The target is a bacterial RNA helicase, possibly a single domain of it: MRRTLKISLDFLAGPLRKDEFIDGETRTGIPVIDNDAALQALNDQICELYSSYYEFDSHDQACWSNEEQERADKPLMLELLGRLNARIAELSDGSFAVDDQETPRVEAL

The starting nanobody, numbered sequentially along its chain, is: EVQLLESGGGEVQPGGSLRLSCAASGFSVSSFYMSWYRQAPGKQREWVSHIDKAGDAAYAESVKGRFTISRDNAKNTLYLQMSSLRAEDTAVYYCARFPSFTSGSLRVWGQGTLVTVKP

Backbone model:
């Protein structure tokens, strides 16, 4: 069974993920992905951008999403995801599939 | 105290040029991803340009080839060189420091500087 590299975001998680549901793991288990510094820098940048849309009430710990800011950032996020996918394609040797769930979600914003 | 102070806005004719500056204090511009945004009257704030820690730049499609983001680390200042200005470039322009959760740093906005391109 071929490994799948999943691209999806959640608060402080992703975009690069294992194919299974997650516990906080930041490694995909695919060495060519996990060891590429440029890819990891993009991964961190995208994660920080996405996570910045979660806002918290300091007293009640209520959490909500800043949808206006996310829509304003749509072109930036698409640029970063495009760079991420381009680098993955450069590194791929065909041993894993890519399941990009995030680019279609951002395009639909 | 962390601050971003924009300057360089003003009135300009179509086809003209302006250079916006964003002086940073309380942090180093080279340690963060930095961005320019703009907001036209009655519209949502939109991303314009971004520069990463390595100095690699990205631009919104509407400004590619006309705007250039840069920084001067010695002056701790971010710049946006705007050329071939059009009426649709009229907006308040904001400098933004990108958040960094590993350092516990929040997104920071400047107060904005107005650019008006007269028809």
């Amino acid at each position: 069974m071929r490994r799948t590299l999943k691209i999806s975001l959640d608060f402080l998680a992703g975009p690069l993920r294992k194919d299974e549901f997650i516990d906080g793991e930041t490694r995909t288990g695919i060495p060519v992905i996990d060891n590429d510094a440029a890819l990891q820098a993009l991964n961190d940048q995208i994660c920080e951008l996405y996570s910045s849309y979660y806002e918290f009430d300091s007293h009640d710990q209520a959490c909500w999403s800043n949808e206006e800011q996310e829509r304003a950032d749509k072109p930036l996020m698409l640029e970063l995801l495009g760079r991420l996918n381009a680098r993955i394609a450069e590194l791929s040797d065909g041993s894993f599939a890519v399941d990009d769930q995030e680019t279609p979600r951002v395009e639909a914003l | 105290e962390v601050q971003l102070l924009e300057s360089g806005g003003g009135e300009v004719q179509p086809g003209g040029s302006l250079r916006l500056s964003c002086a940073a204090s309380g942090f180093s511009v080279s340690s963060f991803y930095m961005s320019w945004y703009r907001q036209a009257p009655g519209k949502q704030r939109e991303w314009v340009s971004h520069i990463d820690k390595a100095g690699d730049a990205a631009y919104a499609e509407s400004v590619k080839g006309r705007f250039t983001i840069s920084r001067d680390n010695a002056k701790n200042t971010l710049y946006l060189q705007m050329s071939s200005l059009r009426a649709e470039d009229t907006a308040v322009y904001y400098c933004a420091r990108f958040p960094s959760f590993t350092s516990g740093s929040l997104r920071v906005w400047g107060q904005g500087t107005l650019v008006t391109v007269k028809p």

All structures and binding effects described here come from computation rather than measurement.

Does A58D, which puts a negative charge in the nanobody's CDR2, bring about stronger binding than that of the starting design, our first reference? No, predicted binding weakens. Neither version can be placed reliably on the target, so there are no contacts to explain the drop.

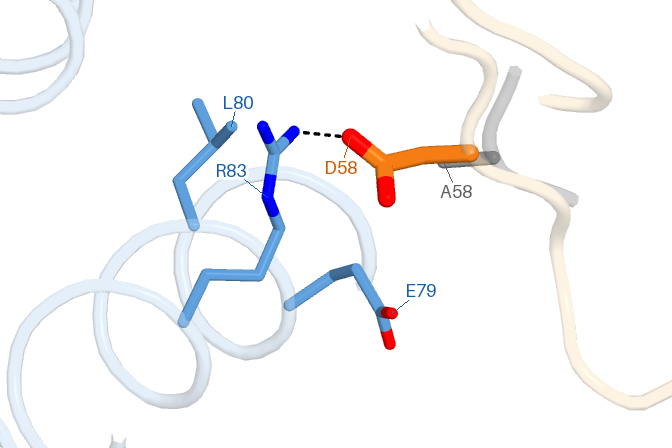
The A58D swap is shown near target Glu79, Leu80 and Arg83, with the old side chain gray, the new one orange and the target's residues blue. Each close-up shows one of several predicted models, with close polar atoms joined by dashes; some don't hold up in repeat predictions, and the text doesn't count them.

The next mutant combines Y33S in CDR1, D56Y in CDR2, and P99T and R107Q in CDR3. Do these swaps leave binding unchanged? No, predicted binding goes down. The complex is still too uncertain to interpret, and no single swap can be blamed.

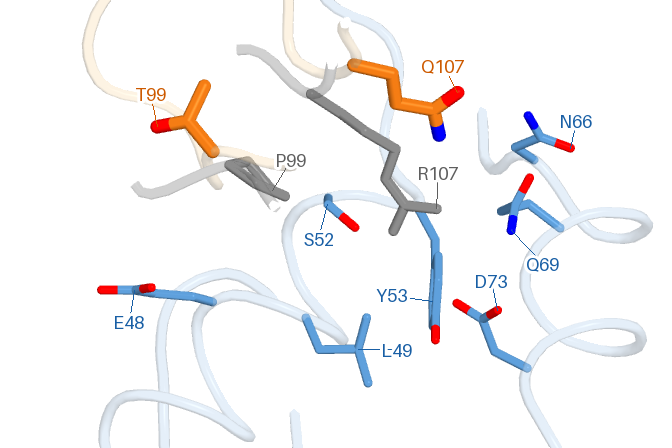
R107Q and P99T are shown with target Glu48, Leu49, Ser52, Tyr53, Asn66, Gln69 and Asp73.

What happens to binding if we go with Y33S alone, trading an aromatic ring in CDR1 for a small polar side chain? It is predicted to improve greatly, and this mutant becomes the reference. The nanobody now adopts a definite position, with its Ser33 just grazing target Gln45. Since serine contributes so little contact, the gain may come from removing a ring that fits poorly among these particular loops.

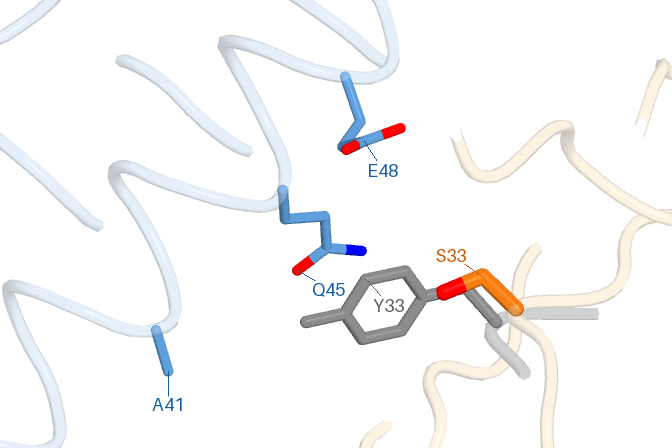
Y33S is shown with target Ala41, Gln45 and Glu48.

In CDR3, Phe101 rests against target Leu12, Glu48, Ser51 and Ser52, and forms a backbone hydrogen bond with that glutamate. Does the F101R mutant show enhanced affinity over the reference? No, its predicted affinity is sharply diminished, and it has no dependable binding position. A flexible, charged arginine is probably a poor substitute for a nonpolar ring beside the target's leucine, even with an acid nearby.

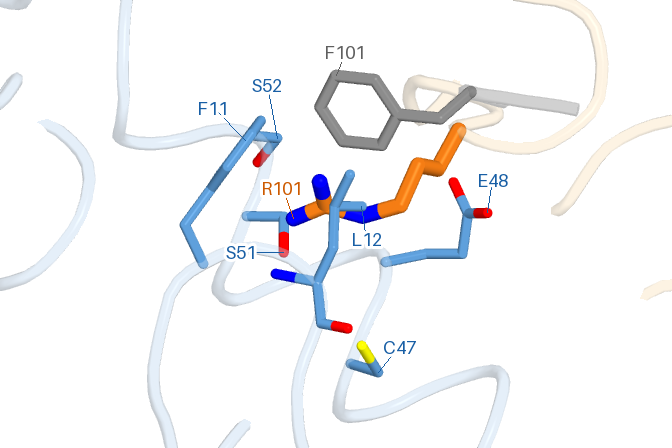
F101R, laid onto the reference pose, is shown with target Phe11, Leu12, Cys47, Glu48, Ser51 and Ser52.

Further along CDR3, Arg107 hydrogen-bonds to target Ser52 and forms a salt bridge with target Asp73. Does R107Q sacrifice binding strength? Yes, a great deal of predicted strength is sacrificed, and the nanobody's placement becomes uncertain. Glutamine can still make hydrogen bonds, but it is shorter and uncharged, which suggests that reach, positive charge or both matter here.

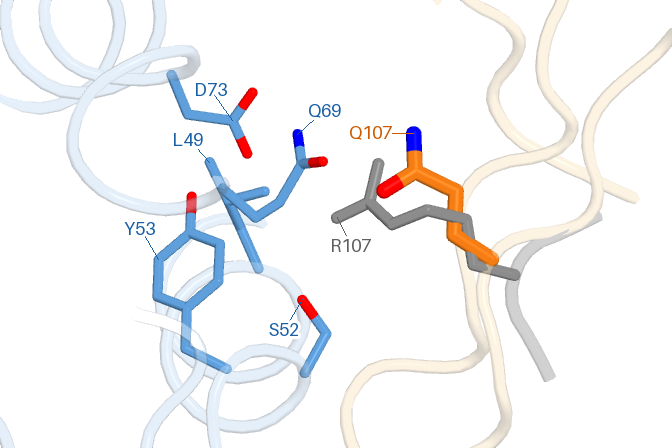
R107Q, laid onto the reference pose, is shown with target Leu49, Ser52, Tyr53, Gln69 and Asp73.

Now take D52N, F98Y, P99S and F101M together. Asp52 in CDR2 brushes target Gln45, while in CDR3 Phe98 lies against target Leu49 and Leu76, Pro99 against target Ser52, and Phe101 on the patch around target Leu12. Does the combination bring about stronger binding than that of the reference? No, modelled binding weakens severely, and no trustworthy complex emerges. Adding a hydroxyl beside two leucines or losing the ring at binder position 101 could be costly, but the effects cannot be separated.

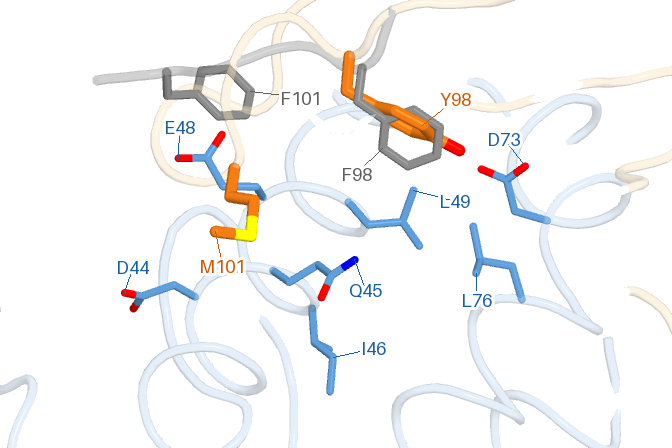
F101M and F98Y, laid onto the reference pose, are shown with target residues including Gln45, Glu48, Leu49 and Leu76.

Another mutant carries D52Y, S100G, F101L and R107L. The binder's Asp52 and Ser100 lightly touch target Gln45 and Glu48, respectively, while Phe101 covers the target's Leu12 patch and Arg107 holds target Ser52 and Asp73. Does this set leave binding unchanged? No, computed binding goes down.

The nanobody shifts. Its Tyr52 hydrogen-bonds to target Glu79 and also presses on Leu80 and Arg83 in that helix, its Leu101 moves to target Ala41, and its Asp56 pairs with target Arg83. However, binder Gly100 makes no lasting contact, Leu107 only skims the surface, and His50 and Ala57 lose their hydrogen bonds to target Gln45 and Arg83. The new contacts apparently do not repay those given up.

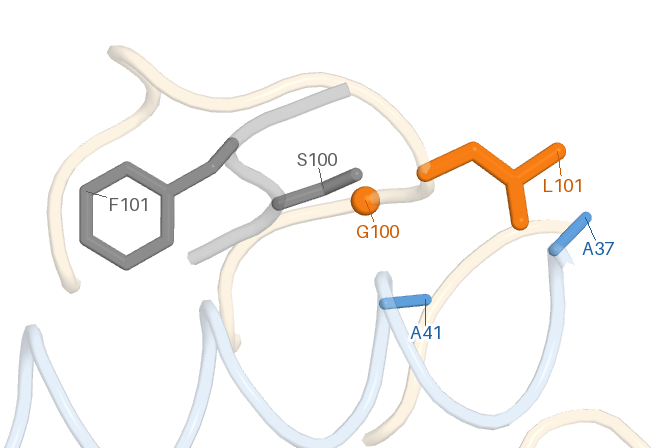
F101L and S100G are shown with target Ala37 and Ala41, with the old binder laid onto the new pose.

The binder's Pro99 sits against target Ser52. What happens to binding if we go with P99S by itself? It improves in the prediction, so P99S joins Y33S in the reference. Ser99 only grazes target Glu48, but other binder residues adjust: Asp52 gains a hydrogen bond to target Gln45, Leu106 settles against target Phe11 and Ser52, and Phe101 leaves target Ser51. Proline restricts the backbone, so replacing it may let CDR3 find a better shape.

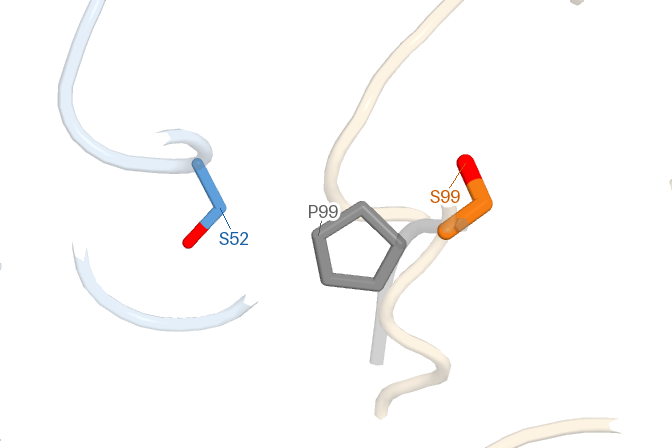
P99S is shown with target Ser52.

That new Ser99 has only its light contact with target Glu48. Does the S99Y mutant show enhanced affinity over the reference? No, expected affinity is greatly diminished. Tyr99 meets target Ser52, and the binder's Phe98 and Phe101 gain packing, but its Leu106 comes away from target Phe11 and Ser52. A bulky ring probably reshapes the loop at a neighbor's expense, so added contact need not mean a better fit.

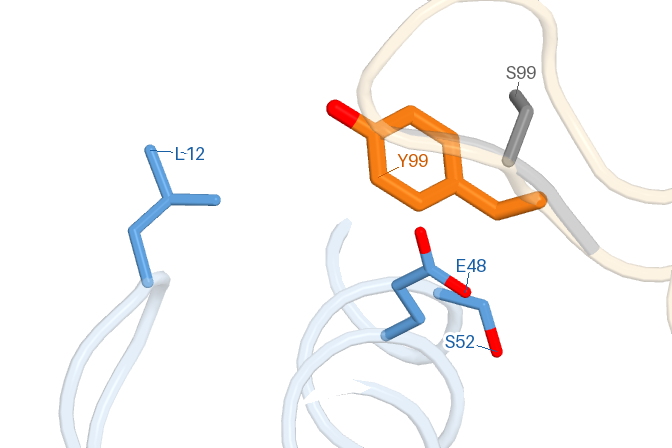
S99Y is shown with target Leu12, Glu48 and Ser52.

Leu106 in CDR3 nestles against target Phe11, Ser51 and Ser52. Does L106V sacrifice binding strength? Yes, predicted strength falls steeply, and the nanobody can no longer be placed with confidence. Valine is also nonpolar, but it is shorter and branches closer to the backbone, so it may fall short of this patch or strain the loop.

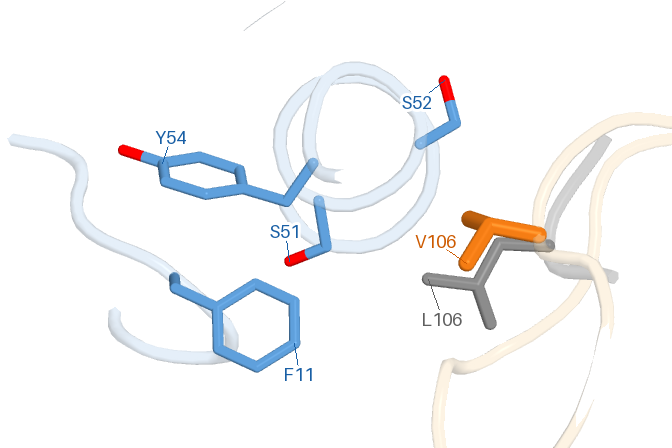
L106V is shown with target Phe11, Ser51, Ser52 and Tyr54.

Consider D52S, K53I and A58G in CDR2, along with F101M. In the current reference, binder Asp52 hydrogen-bonds to and lies against target Gln45, and Ala58 brushes target Glu79 and Arg83. The binder's Lys53 and Phe101 have no consistent partner. Do these swaps bring about stronger binding? No, modelled binding weakens greatly. Binder Ser52 keeps only a faint touch on target Gln45, the other swapped positions gain nothing, and framework Trp109 parts from target Gln69. The lost contacts and the flexibility of glycine may both contribute.

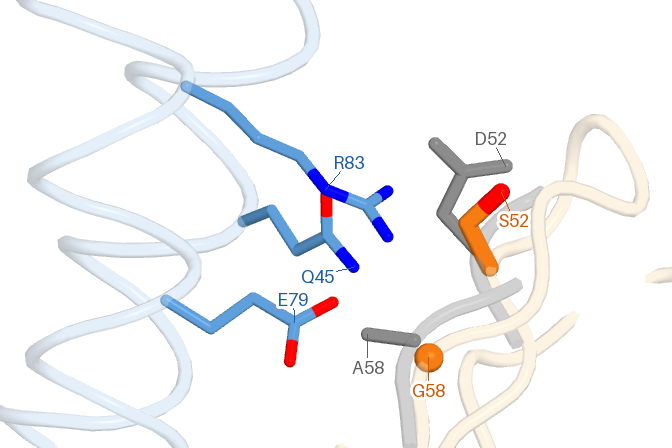
D52S and A58G are shown with target Gln45, Glu79 and Arg83.

Next come S33Y, D56V, A58L and F98T. Binder Ser33 lightly touches target Gln45 and Glu48, binder Asp56 and Ala58 just reach the target's Arg83 region, and Phe98 leans on target Leu49. Do these swaps leave binding unchanged? No, predicted binding goes up, and all four enter the reference.

Leu58 now lies against target Glu79, Leu80 and Arg83, and Tyr33 against target Gln45 and Glu48, whereas the binder's Val56 and Thr98 make only glancing contact. Framework Tyr37 and Arg45 gain hydrogen bonds to target Gln69, though binder Asp52 and Ala57 lose theirs. Fuller coverage of the helices is a plausible cause, but no swap can be credited alone. Tyr33, whose removal helped earlier, is accommodated here, so its effect seems to depend on the surrounding sequence.

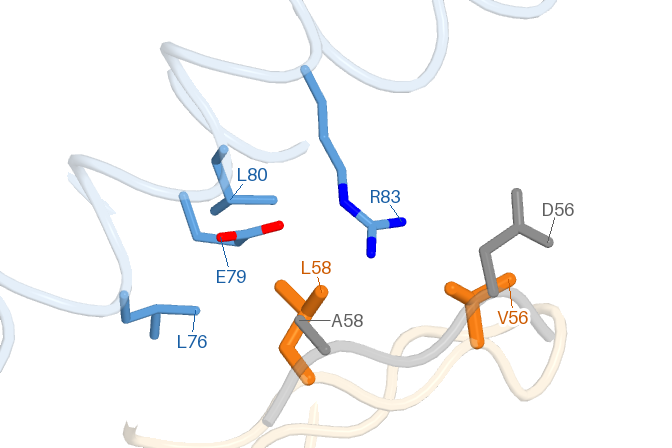
A58L and D56V are shown with target Leu76, Glu79, Leu80 and Arg83.

The binder's Arg107 now hydrogen-bonds to target Ser52 and runs alongside target Gln69. What happens to binding if we go with R107A? It gets much weaker in the prediction, with no reliable docking position. Alanine is presumably too short for either contact. Since this reference shows no salt bridge from the arginine to target Asp73, the side chain seems to offer more than charge pairing.

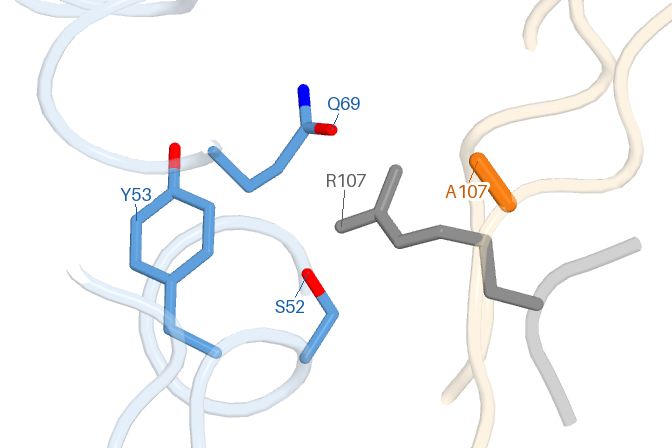
R107A is shown with target Ser52, Tyr53 and Gln69.

Take Y33R, S100M, F101M and R107M as a group. Tyr33 covers target Gln45 and Glu48, Ser100 skims that glutamate, Phe101 meets target Leu12 and Ser51, and Arg107 engages target Ser52 and Gln69. Does this mutant show enhanced affinity over the reference? No, computed affinity is far lower, and the complex is too uncertain to read. Losing Arg107 could be enough, given the single swaps there, although the other changes may add to the damage.

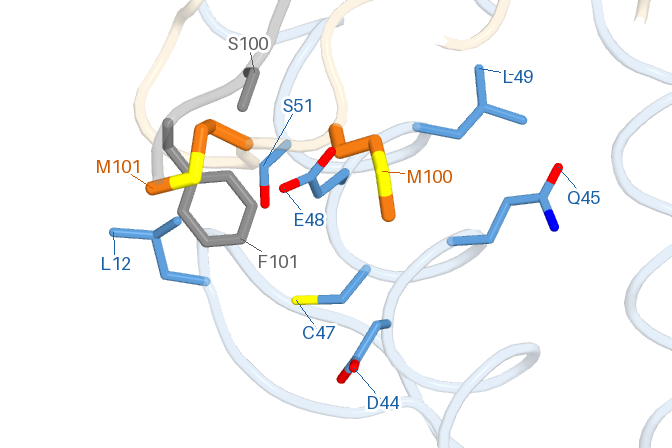
F101M and S100M, laid onto the reference pose, are shown with target residues including Leu12, Cys47, Glu48 and Ser51.

Thr98 in CDR3 makes slight contact with target Leu49 and Ser52. Does T98V, which exchanges a hydroxyl for a methyl group, sacrifice binding strength? No, predicted strength is roughly preserved, and the reference keeps threonine. Val98 fits more closely against target Leu49, and Phe101 picks up target Phe56. These contacts bring no clear gain, and the similar shapes of valine and threonine may explain why either serves.

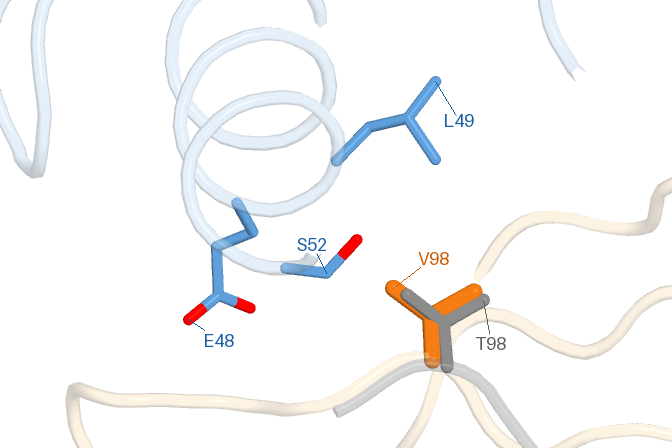
T98V is shown with target Glu48, Leu49 and Ser52.

Now combine F32Y, V56D, S99A and F101L. Phe32 in CDR1 has no regular target contact, Val56 grazes target Arg83, Ser99 brushes target Glu48 and Ser52, and Phe101 rests on target Leu12 and Ser51. Does this mutant bring about stronger binding? No; predicted binding about matches the reference, which stays in place.

Binder Tyr32 and Asp56 make no lasting contact. Ala99 meets target Ser52 and Leu101 meets target Leu12, Cys47 and Glu48, each adding a backbone hydrogen bond, while binder Tyr33 and Lys53 engage target Asp44. In exchange, the binder's Arg107 loses its hold on target Ser52 and Gln69, and Leu58 leaves target Arg83. The gains and losses appear to cancel.

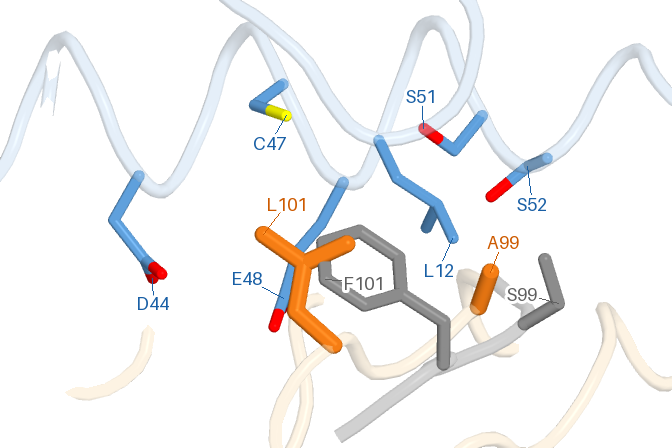
F101L and S99A are shown with target Leu12, Asp44, Cys47, Glu48, Ser51 and Ser52.

The best design overall carries D56V, A58L, F98T and P99S, with position 33 back at its original tyrosine. It is predicted to bind far better than the start, with moderate confidence in the modelled interface. Its sequence is: EVQLLESGGGEVQPGGSLRLSCAASGFSVSSFYMSWYRQAPGKQREWVSHIDKAGVALYAESVKGRFTISRDNAKNTLYLQMSSLRAEDTAVYYCARTSSFTSGSLRVWGQGTLVTVKP

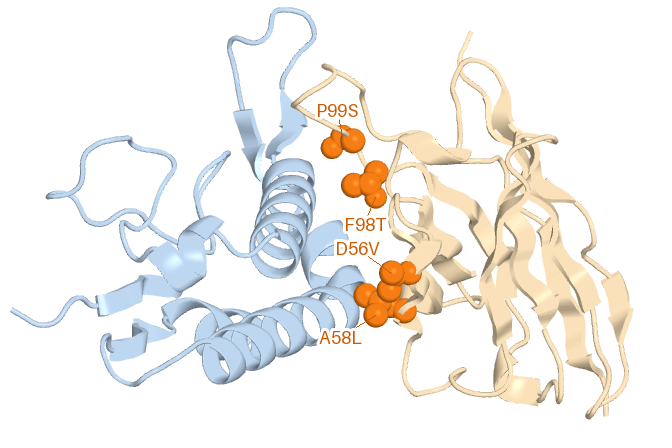
The whole final complex is shown with the target pale blue, the binder pale orange and the side chains that differ from the start as orange spheres.

For this target, the predictions favor a nanobody that covers a mostly helical surface with both loops and framework. The clearest preferences are in CDR3: a long, hydrogen-bonding arginine at 107, leucine rather than valine at 106, and a small residue such as serine at 99. Position 101 suits a nonpolar side chain near target Leu12, with phenylalanine the best supported, and position 98 accepts threonine or valine. Binder Leu58 and Tyr33 pack against the helices, though their support comes only from a combined change.

The rest of the modelled interface is never varied. Framework Tyr37, Arg45 and Trp109 gather around target Gln69, with Tyr37 also bonding to target Asp73. Framework Trp47 covers target Pro75 and Leu76, and His50 in CDR2 hydrogen-bonds to target Gln45. The predictions argue against proline or a bulky ring at binder position 99, arginine at 101, and shorter side chains at 106 or 107.